# Swapping side chains on a minibinder for a NadR/Ttd14 AAA domain protein

The target is a NadR/Ttd14 AAA domain-containing protein from Actinomycetota.

Target sequence: MPGPVKRICLLGGESTGKTTLARALAAAYGTVWNPEYGRAYTEIGRDPEVPWTSAEFTHIARIQCWYEDCLAESAHKVLFCDTDAFTTKLFHQVYLGSPTNAFDDFAGRNYDLFLVCGLDVPWRHDGIREFDDQREWMHERYLERARASGSPWVELEGSHESRLLASRRAVDRFLVGS

Starting minibinder: DLKEEARKLLIESKKVAKELTKNFSEELQDKANELMYKLAAVNKKVVVEGSEKELEELIQIYREV

Folding the sequences together gives this model.
């Protein structure tokens, strides 16, 4: 009887190719991936002049976790998660200036393996999220997250093909050892 | 009403997620993405414009579905 589905969390900014990688990994392993709900929430036409609220970030985290759990119920062996609720908590801090305990139910969720997308991909402002001056700070937070998790993790660098290869090696190694 | 629209979208999203894990297809993935955007639009209205009662009811729906 196979064990519970293993959850592989991808961390990184939008400009790091994270979503493209998550989709490619799901295809390579014959499974599904959980897209970033916060991107959909932002893209439906958030007015950039209207301040974010804490309720919006809490909502985003709740739905991200809800979709993840839905997919995990039936995913084949592994599930690739395009971000986590911890990332949403970081955005709360960036936009509102402080964390909140409203995320206690979501942000402490752990994953079986972290794949951290490196910054060596050129940054490009796409007009949807404003974190260009915080790119390095966010990356350090992702590394801290992975290091503190107690789970295996790797930092990915280079081209999409190099990142995909390194990711597949990390996932295969993890699955053999589990 | 926005609450019931959200419930319908969550139920459909869960159904599509289960179908994806059994029989992946790009069409089902596209449907799942479409539902995610529809859900975001409905939820944003409640989260930003709704009463405290409406928000609590929405949160309860997520727990039920």

All structures and binding effects described here come from computation, and none has been measured.

## V46I

The first candidate, V46I, comes out ahead of the starting design in the prediction and becomes the current lead. Position 46 lies in the binder's second helix, and neither valine nor isoleucine holds a steady contact with the target. Isoleucine may pack better within the binder, but the interface does not explain the gain.

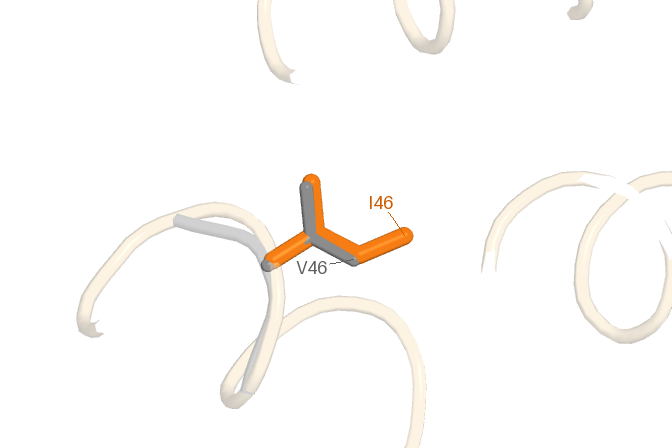
V46I, with the old side chain gray and the new one orange; target residues, blue in other close-ups, are too distant to appear. Dashes in these pictures mark polar contacts in a single prediction; the discussion ignores those that don't recur across predictions.

## M36F/I59Y

M36F/I59Y is predicted to boost binding, and both swaps join the current lead. In helix 2, Phe36 keeps methionine's partners, the target's Pro35, Tyr37, Ala40 and Tyr67, but offers those tyrosines a rigid ring. In helix 3, Ile59 touches only target Arg62, whereas Tyr59 also reaches Ile63 and Trp66 and hydrogen-bonds to His59. Either change could help, and their shares cannot be separated.

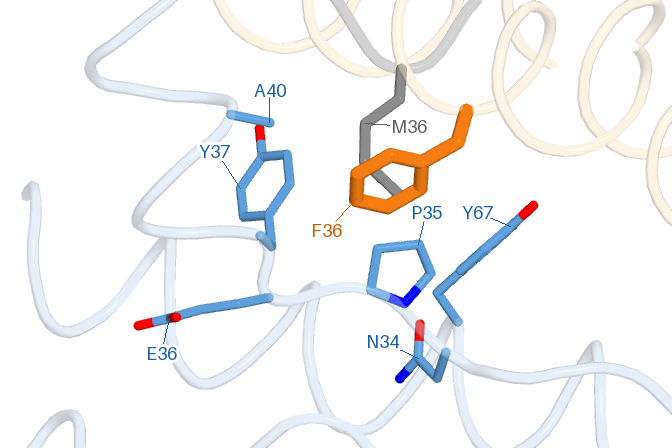
M36F among the target's Pro35, Tyr37, Ala40 and Tyr67.

## K44N/Y62R

With K44N/Y62R, the design is far less likely to bind, by the model, so neither swap stays. Lys44 in helix 2 lies along target Tyr41, Ile44 and Arg46 and hydrogen-bonds to the backbone of Tyr41 and Gly45; the shorter asparagine retains only Tyr41. In helix 3, Arg62 gains a salt bridge to target Glu73 and still meets Trp66, but gives up tyrosine's packing against Ile63 and Tyr67. Lost packing at one or both sites probably outweighs the new charge pair.

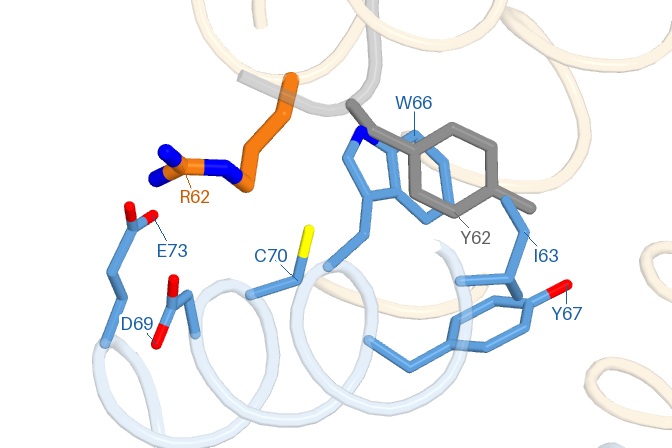
Y62R with the target's Ile63, Trp66, Tyr67, Asp69, Cys70 and Glu73.

## K18L/V47T

K18L/V47T falls far behind in the prediction and is dropped. In the current lead, Lys18 of helix 1 grazes target Glu73 and Ser74, while Val47 of helix 2 rests on target His59. The candidate cannot be placed reliably on the target, so its contacts are unknown. Threonine's hydroxyl may be unwelcome where valine offers a methyl group, but the leucine could also be responsible.

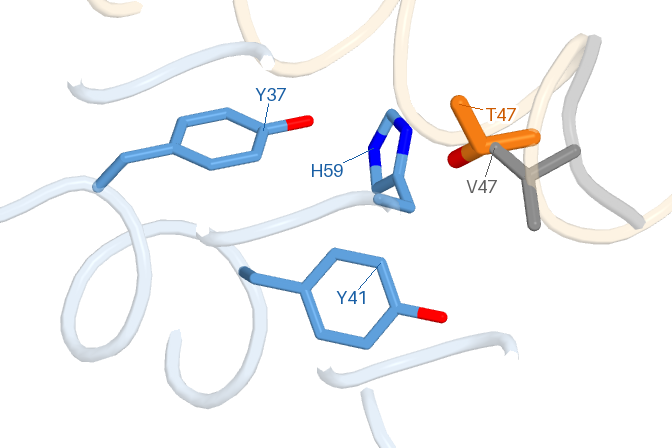
V47T, overlaid on the earlier design's pose, near target Tyr37, Tyr41 and His59.

## K44Y/V47Y

By the score, K44Y/V47Y is far inferior, and the current lead stands. The binder's Tyr44 keeps lysine's packing partners but exchanges hydrogen bonds to the backbone of target Tyr41 and Gly45 for one to that of Asp47. Binder Tyr47 extends beyond target His59 to Ala55 and Glu56. The whole binder shifts, and its Lys14 loses the salt bridge to target Glu73. Two bulky rings a helical turn apart may be more than the original pose can accommodate.

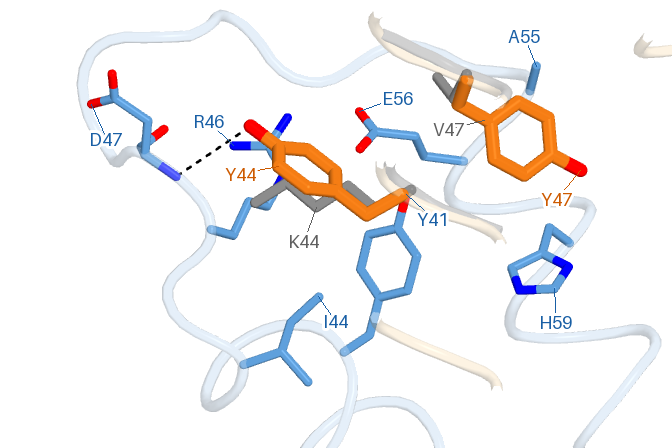
K44Y/V47Y near target Tyr41, Ile44, Asp47, Glu56 and His59, with the old binder superposed on the new pose.

## K14R/Y62M

K14R/Y62M leaves the prediction about level and is not adopted. In helix 1, Arg14 preserves lysine's contact with target Cys70 and its salt bridge to Glu73. The binder's Met62 loses target Tyr67 and picks up Arg62 while still covering Ile63 and Trp66. Unlike the arginine tried at this position, methionine is nonpolar, which may let it do much of tyrosine's work.

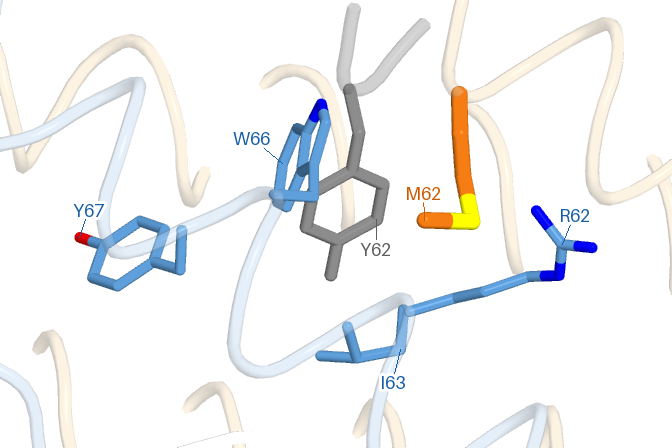
Y62M beside target Arg62, Ile63, Trp66 and Tyr67.

## A41P/K44Y

The pair A41P/K44Y is predicted to diminish binding and is set aside. Binder Ala41 only brushes target Ile44, while Pro41 meets Gly45. Binder Tyr44 lies against the target's Tyr41 and the Gly45 to Asp47 loop without lysine's hydrogen bonds. Proline lacks the amide hydrogen a helix uses and may distort helix 2. However, the pose shifts in both candidates carrying Tyr44, so the ring is also a suspect.

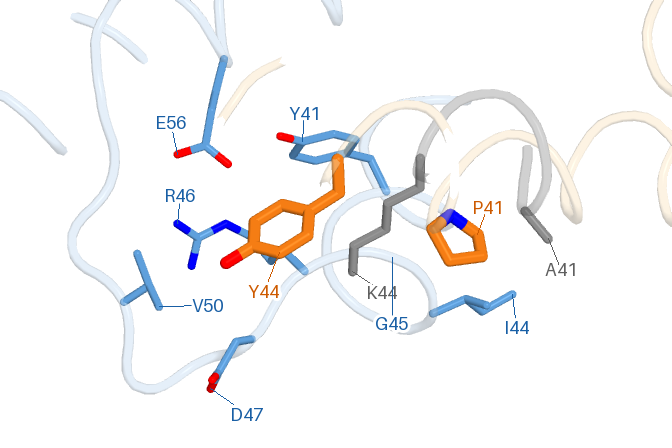
A41P/K44Y alongside target Tyr41, Ile44, Gly45, Arg46 and Asp47.

## Q29V/V47F

Q29V/V47F is more likely to bind, by the model, and becomes the current lead. In helix 2, Val29 gives up glutamine's hydrogen bonds to target Arg23 but stays against that residue and adds Trp33. Binder Phe47 spreads across target Tyr41, Ala55, Glu56 and His59, where valine reaches only His59. Broader nonpolar packing at either end of the helix could account for the gain. A ring evidently can fit at 47, so the trouble with K44Y/V47Y may lie in Tyr44 or in Tyr47's hydroxyl.

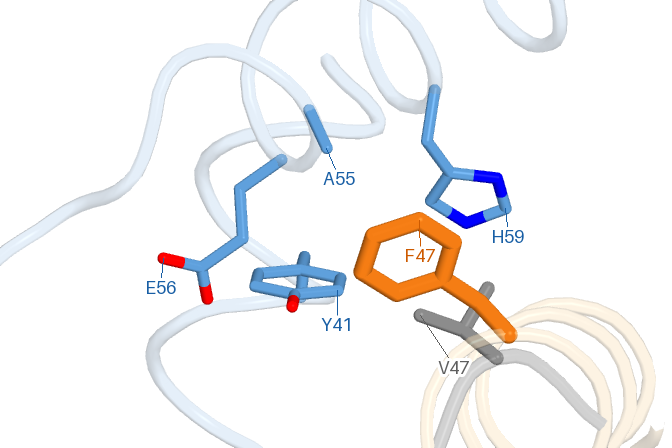
V47F with target Tyr41, Ala55, Glu56 and His59.

## K14I/Y37L

Predicted binding hardly moves with K14I/Y37L, and the current lead is retained. Binder Ile14 keeps the contact with target Cys70 and the backbone hydrogen bond to Ser74, but cannot pair with Glu73. In helix 2, Leu37 loses tyrosine's hydrogen bond to target Glu43 and only skims Ala40 and Ile44. Both lost polar links seem dispensable, perhaps because water competes for them.

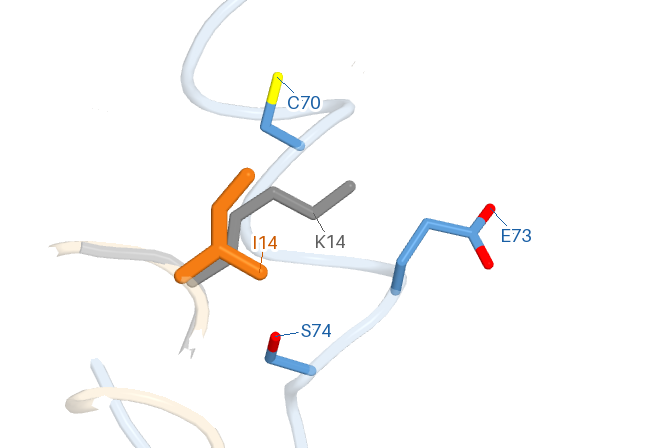
K14I next to target Cys70, Glu73 and Ser74.

## L58M/Y59F

L58M/Y59F comes out behind in the prediction and goes no further. In helix 3, Leu58 makes only glancing contact with target Ile63, and Met58 has no lasting partner. Without the hydroxyl, binder Phe59 loses the hydrogen bond to target His59; it also leaves Ile63 and Trp66, settling on Thr58 and Arg62. This suggests that the hydroxyl positions the ring, although the swap at 58 may contribute.

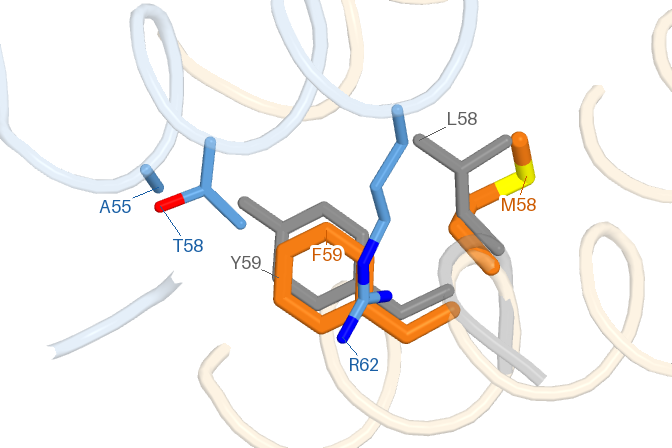
L58M/Y59F near target Ala55, Thr58 and Arg62, with the old binder superposed on the new pose.

## K18Y

K18Y roughly ties with the current lead by the score, so lysine stays. The binder's Lys18 now leans on target Ser74, which tyrosine scarcely reaches. The ring appears to find no useful new surface.

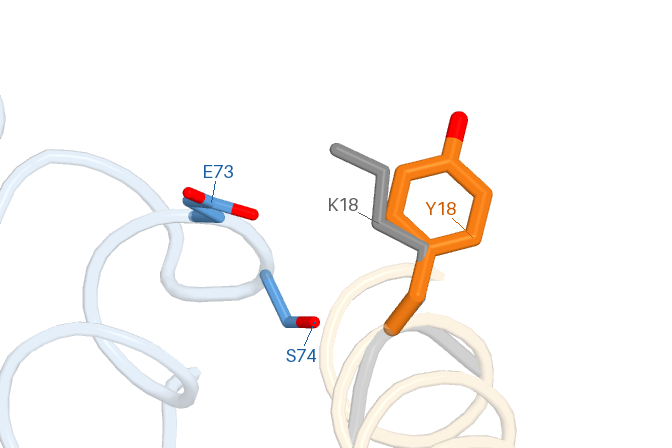
K18Y beside target Glu73 and Ser74.

## Y62H

The Y62H candidate is about as likely to bind as the current lead, by the model, and is not kept. The smaller ring loses target Tyr67 but holds Ile63 and Trp66, while binder Ser13 gains a hydrogen bond to that tyrosine. As with methionine, covering Ile63 and Trp66 seems to be enough.

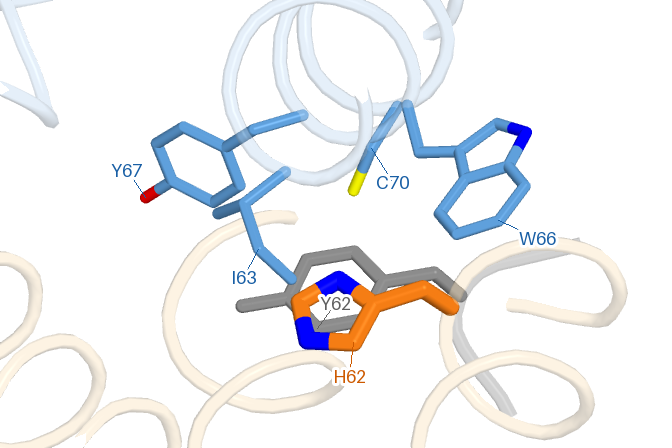
Y62H among target Ile63, Trp66, Tyr67 and Cys70.

## K44M

K44M makes no real difference to the prediction, and the current lead holds. Binder Lys44 at this stage touches target Tyr41 and hydrogen-bonds to the backbone of Tyr41 and Ile44. Methionine forgoes those bonds but lies against Tyr41, Ile44 and Arg46. Packing by a long, flexible chain apparently compensates, and the positive charge looks optional.

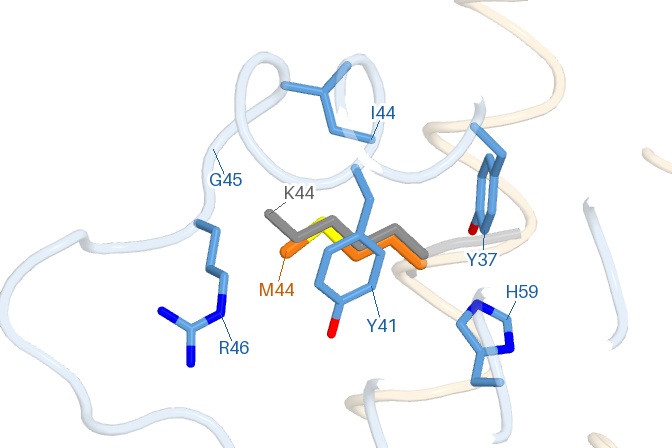
K44M with target Tyr41, Ile44, Gly45 and Arg46.

## S13I/R63L

S13I/R63L is neither superior nor inferior by the score, and both swaps are left out. Binder position 13 in helix 1 meets target Tyr67 before and after, just as position 63 in helix 3 meets target Trp66. The greasier side chains find no new partners, which may explain the flat result.

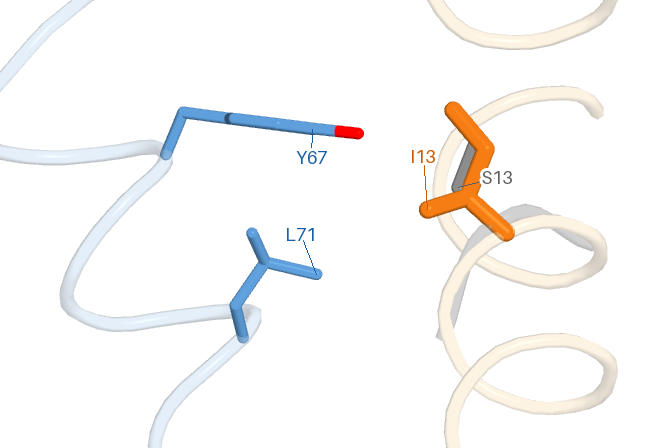
S13I near target Tyr67 and Leu71.

## V29M/K44I

V29M/K44I comes out about even in the prediction and is not carried forward. Binder Met29 adds target Ala27 to Arg23 and Trp33. Isoleucine at binder position 44 trades lysine's hydrogen bonds for packing across target Tyr41, Ile44 and Gly45. Meanwhile the binder's Tyr37 loses its hold on target Glu43 and Ile44, so gains and losses may cancel.

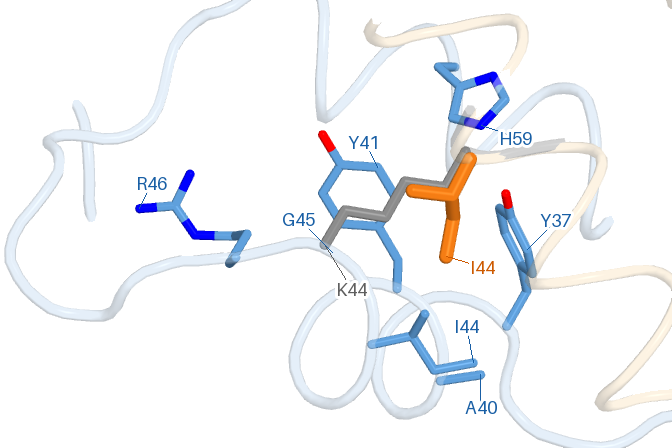
K44I beside the target's Tyr41, Ile44, Gly45 and Arg46.

## V46I/M36F/I59Y/Q29V/V47F together

The best design overall carries these five swaps. It comes out far ahead of the start in the prediction, and its interface is modelled with confidence.

Final minibinder: DLKEEARKLLIESKKVAKELTKNFSEELVDKANELFYKLAAVNKKIFVEGSEKELEELYQIYREV

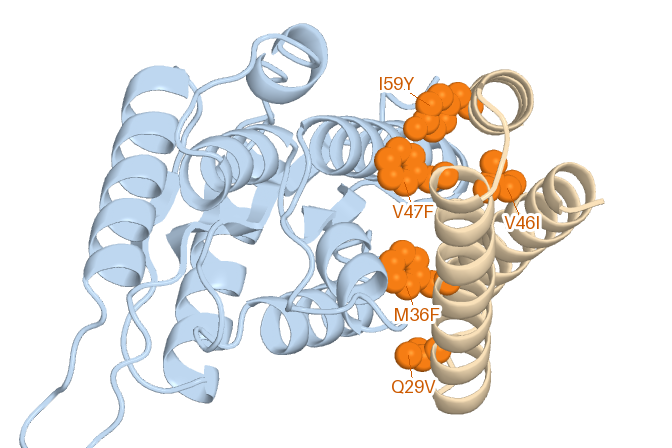
The final complex, with the target pale blue, the binder pale orange and the side chains changed from the start as orange spheres.

## What this target wants from a binder

The predictions favor aromatic side chains at three binder positions: Phe36 against target Tyr37 and Tyr67, Phe47 against target Tyr41 and His59, and Tyr59 over target Arg62, Ile63 and Trp66, with a hydrogen bond to His59. Each arrives with a second swap, so individual credit remains an inference. Binder Val29 packs beside target Trp33, and binder Ile46 helps without steady contact.

Binder position 62 appears to need a side chain covering target Ile63 and Trp66, as tyrosine, histidine and methionine do. Position 44 accepts lysine, methionine or isoleucine, while 13, 14, 18, 37 and 63 each tolerate a replacement without predicted benefit.

The swaps to avoid, all seen only in pairs, are asparagine or tyrosine at binder position 44, arginine at 62, threonine or tyrosine at 47, proline at 41 and phenylalanine at 59. Leucine at 18 and methionine at 58 share the suspicion with their partners.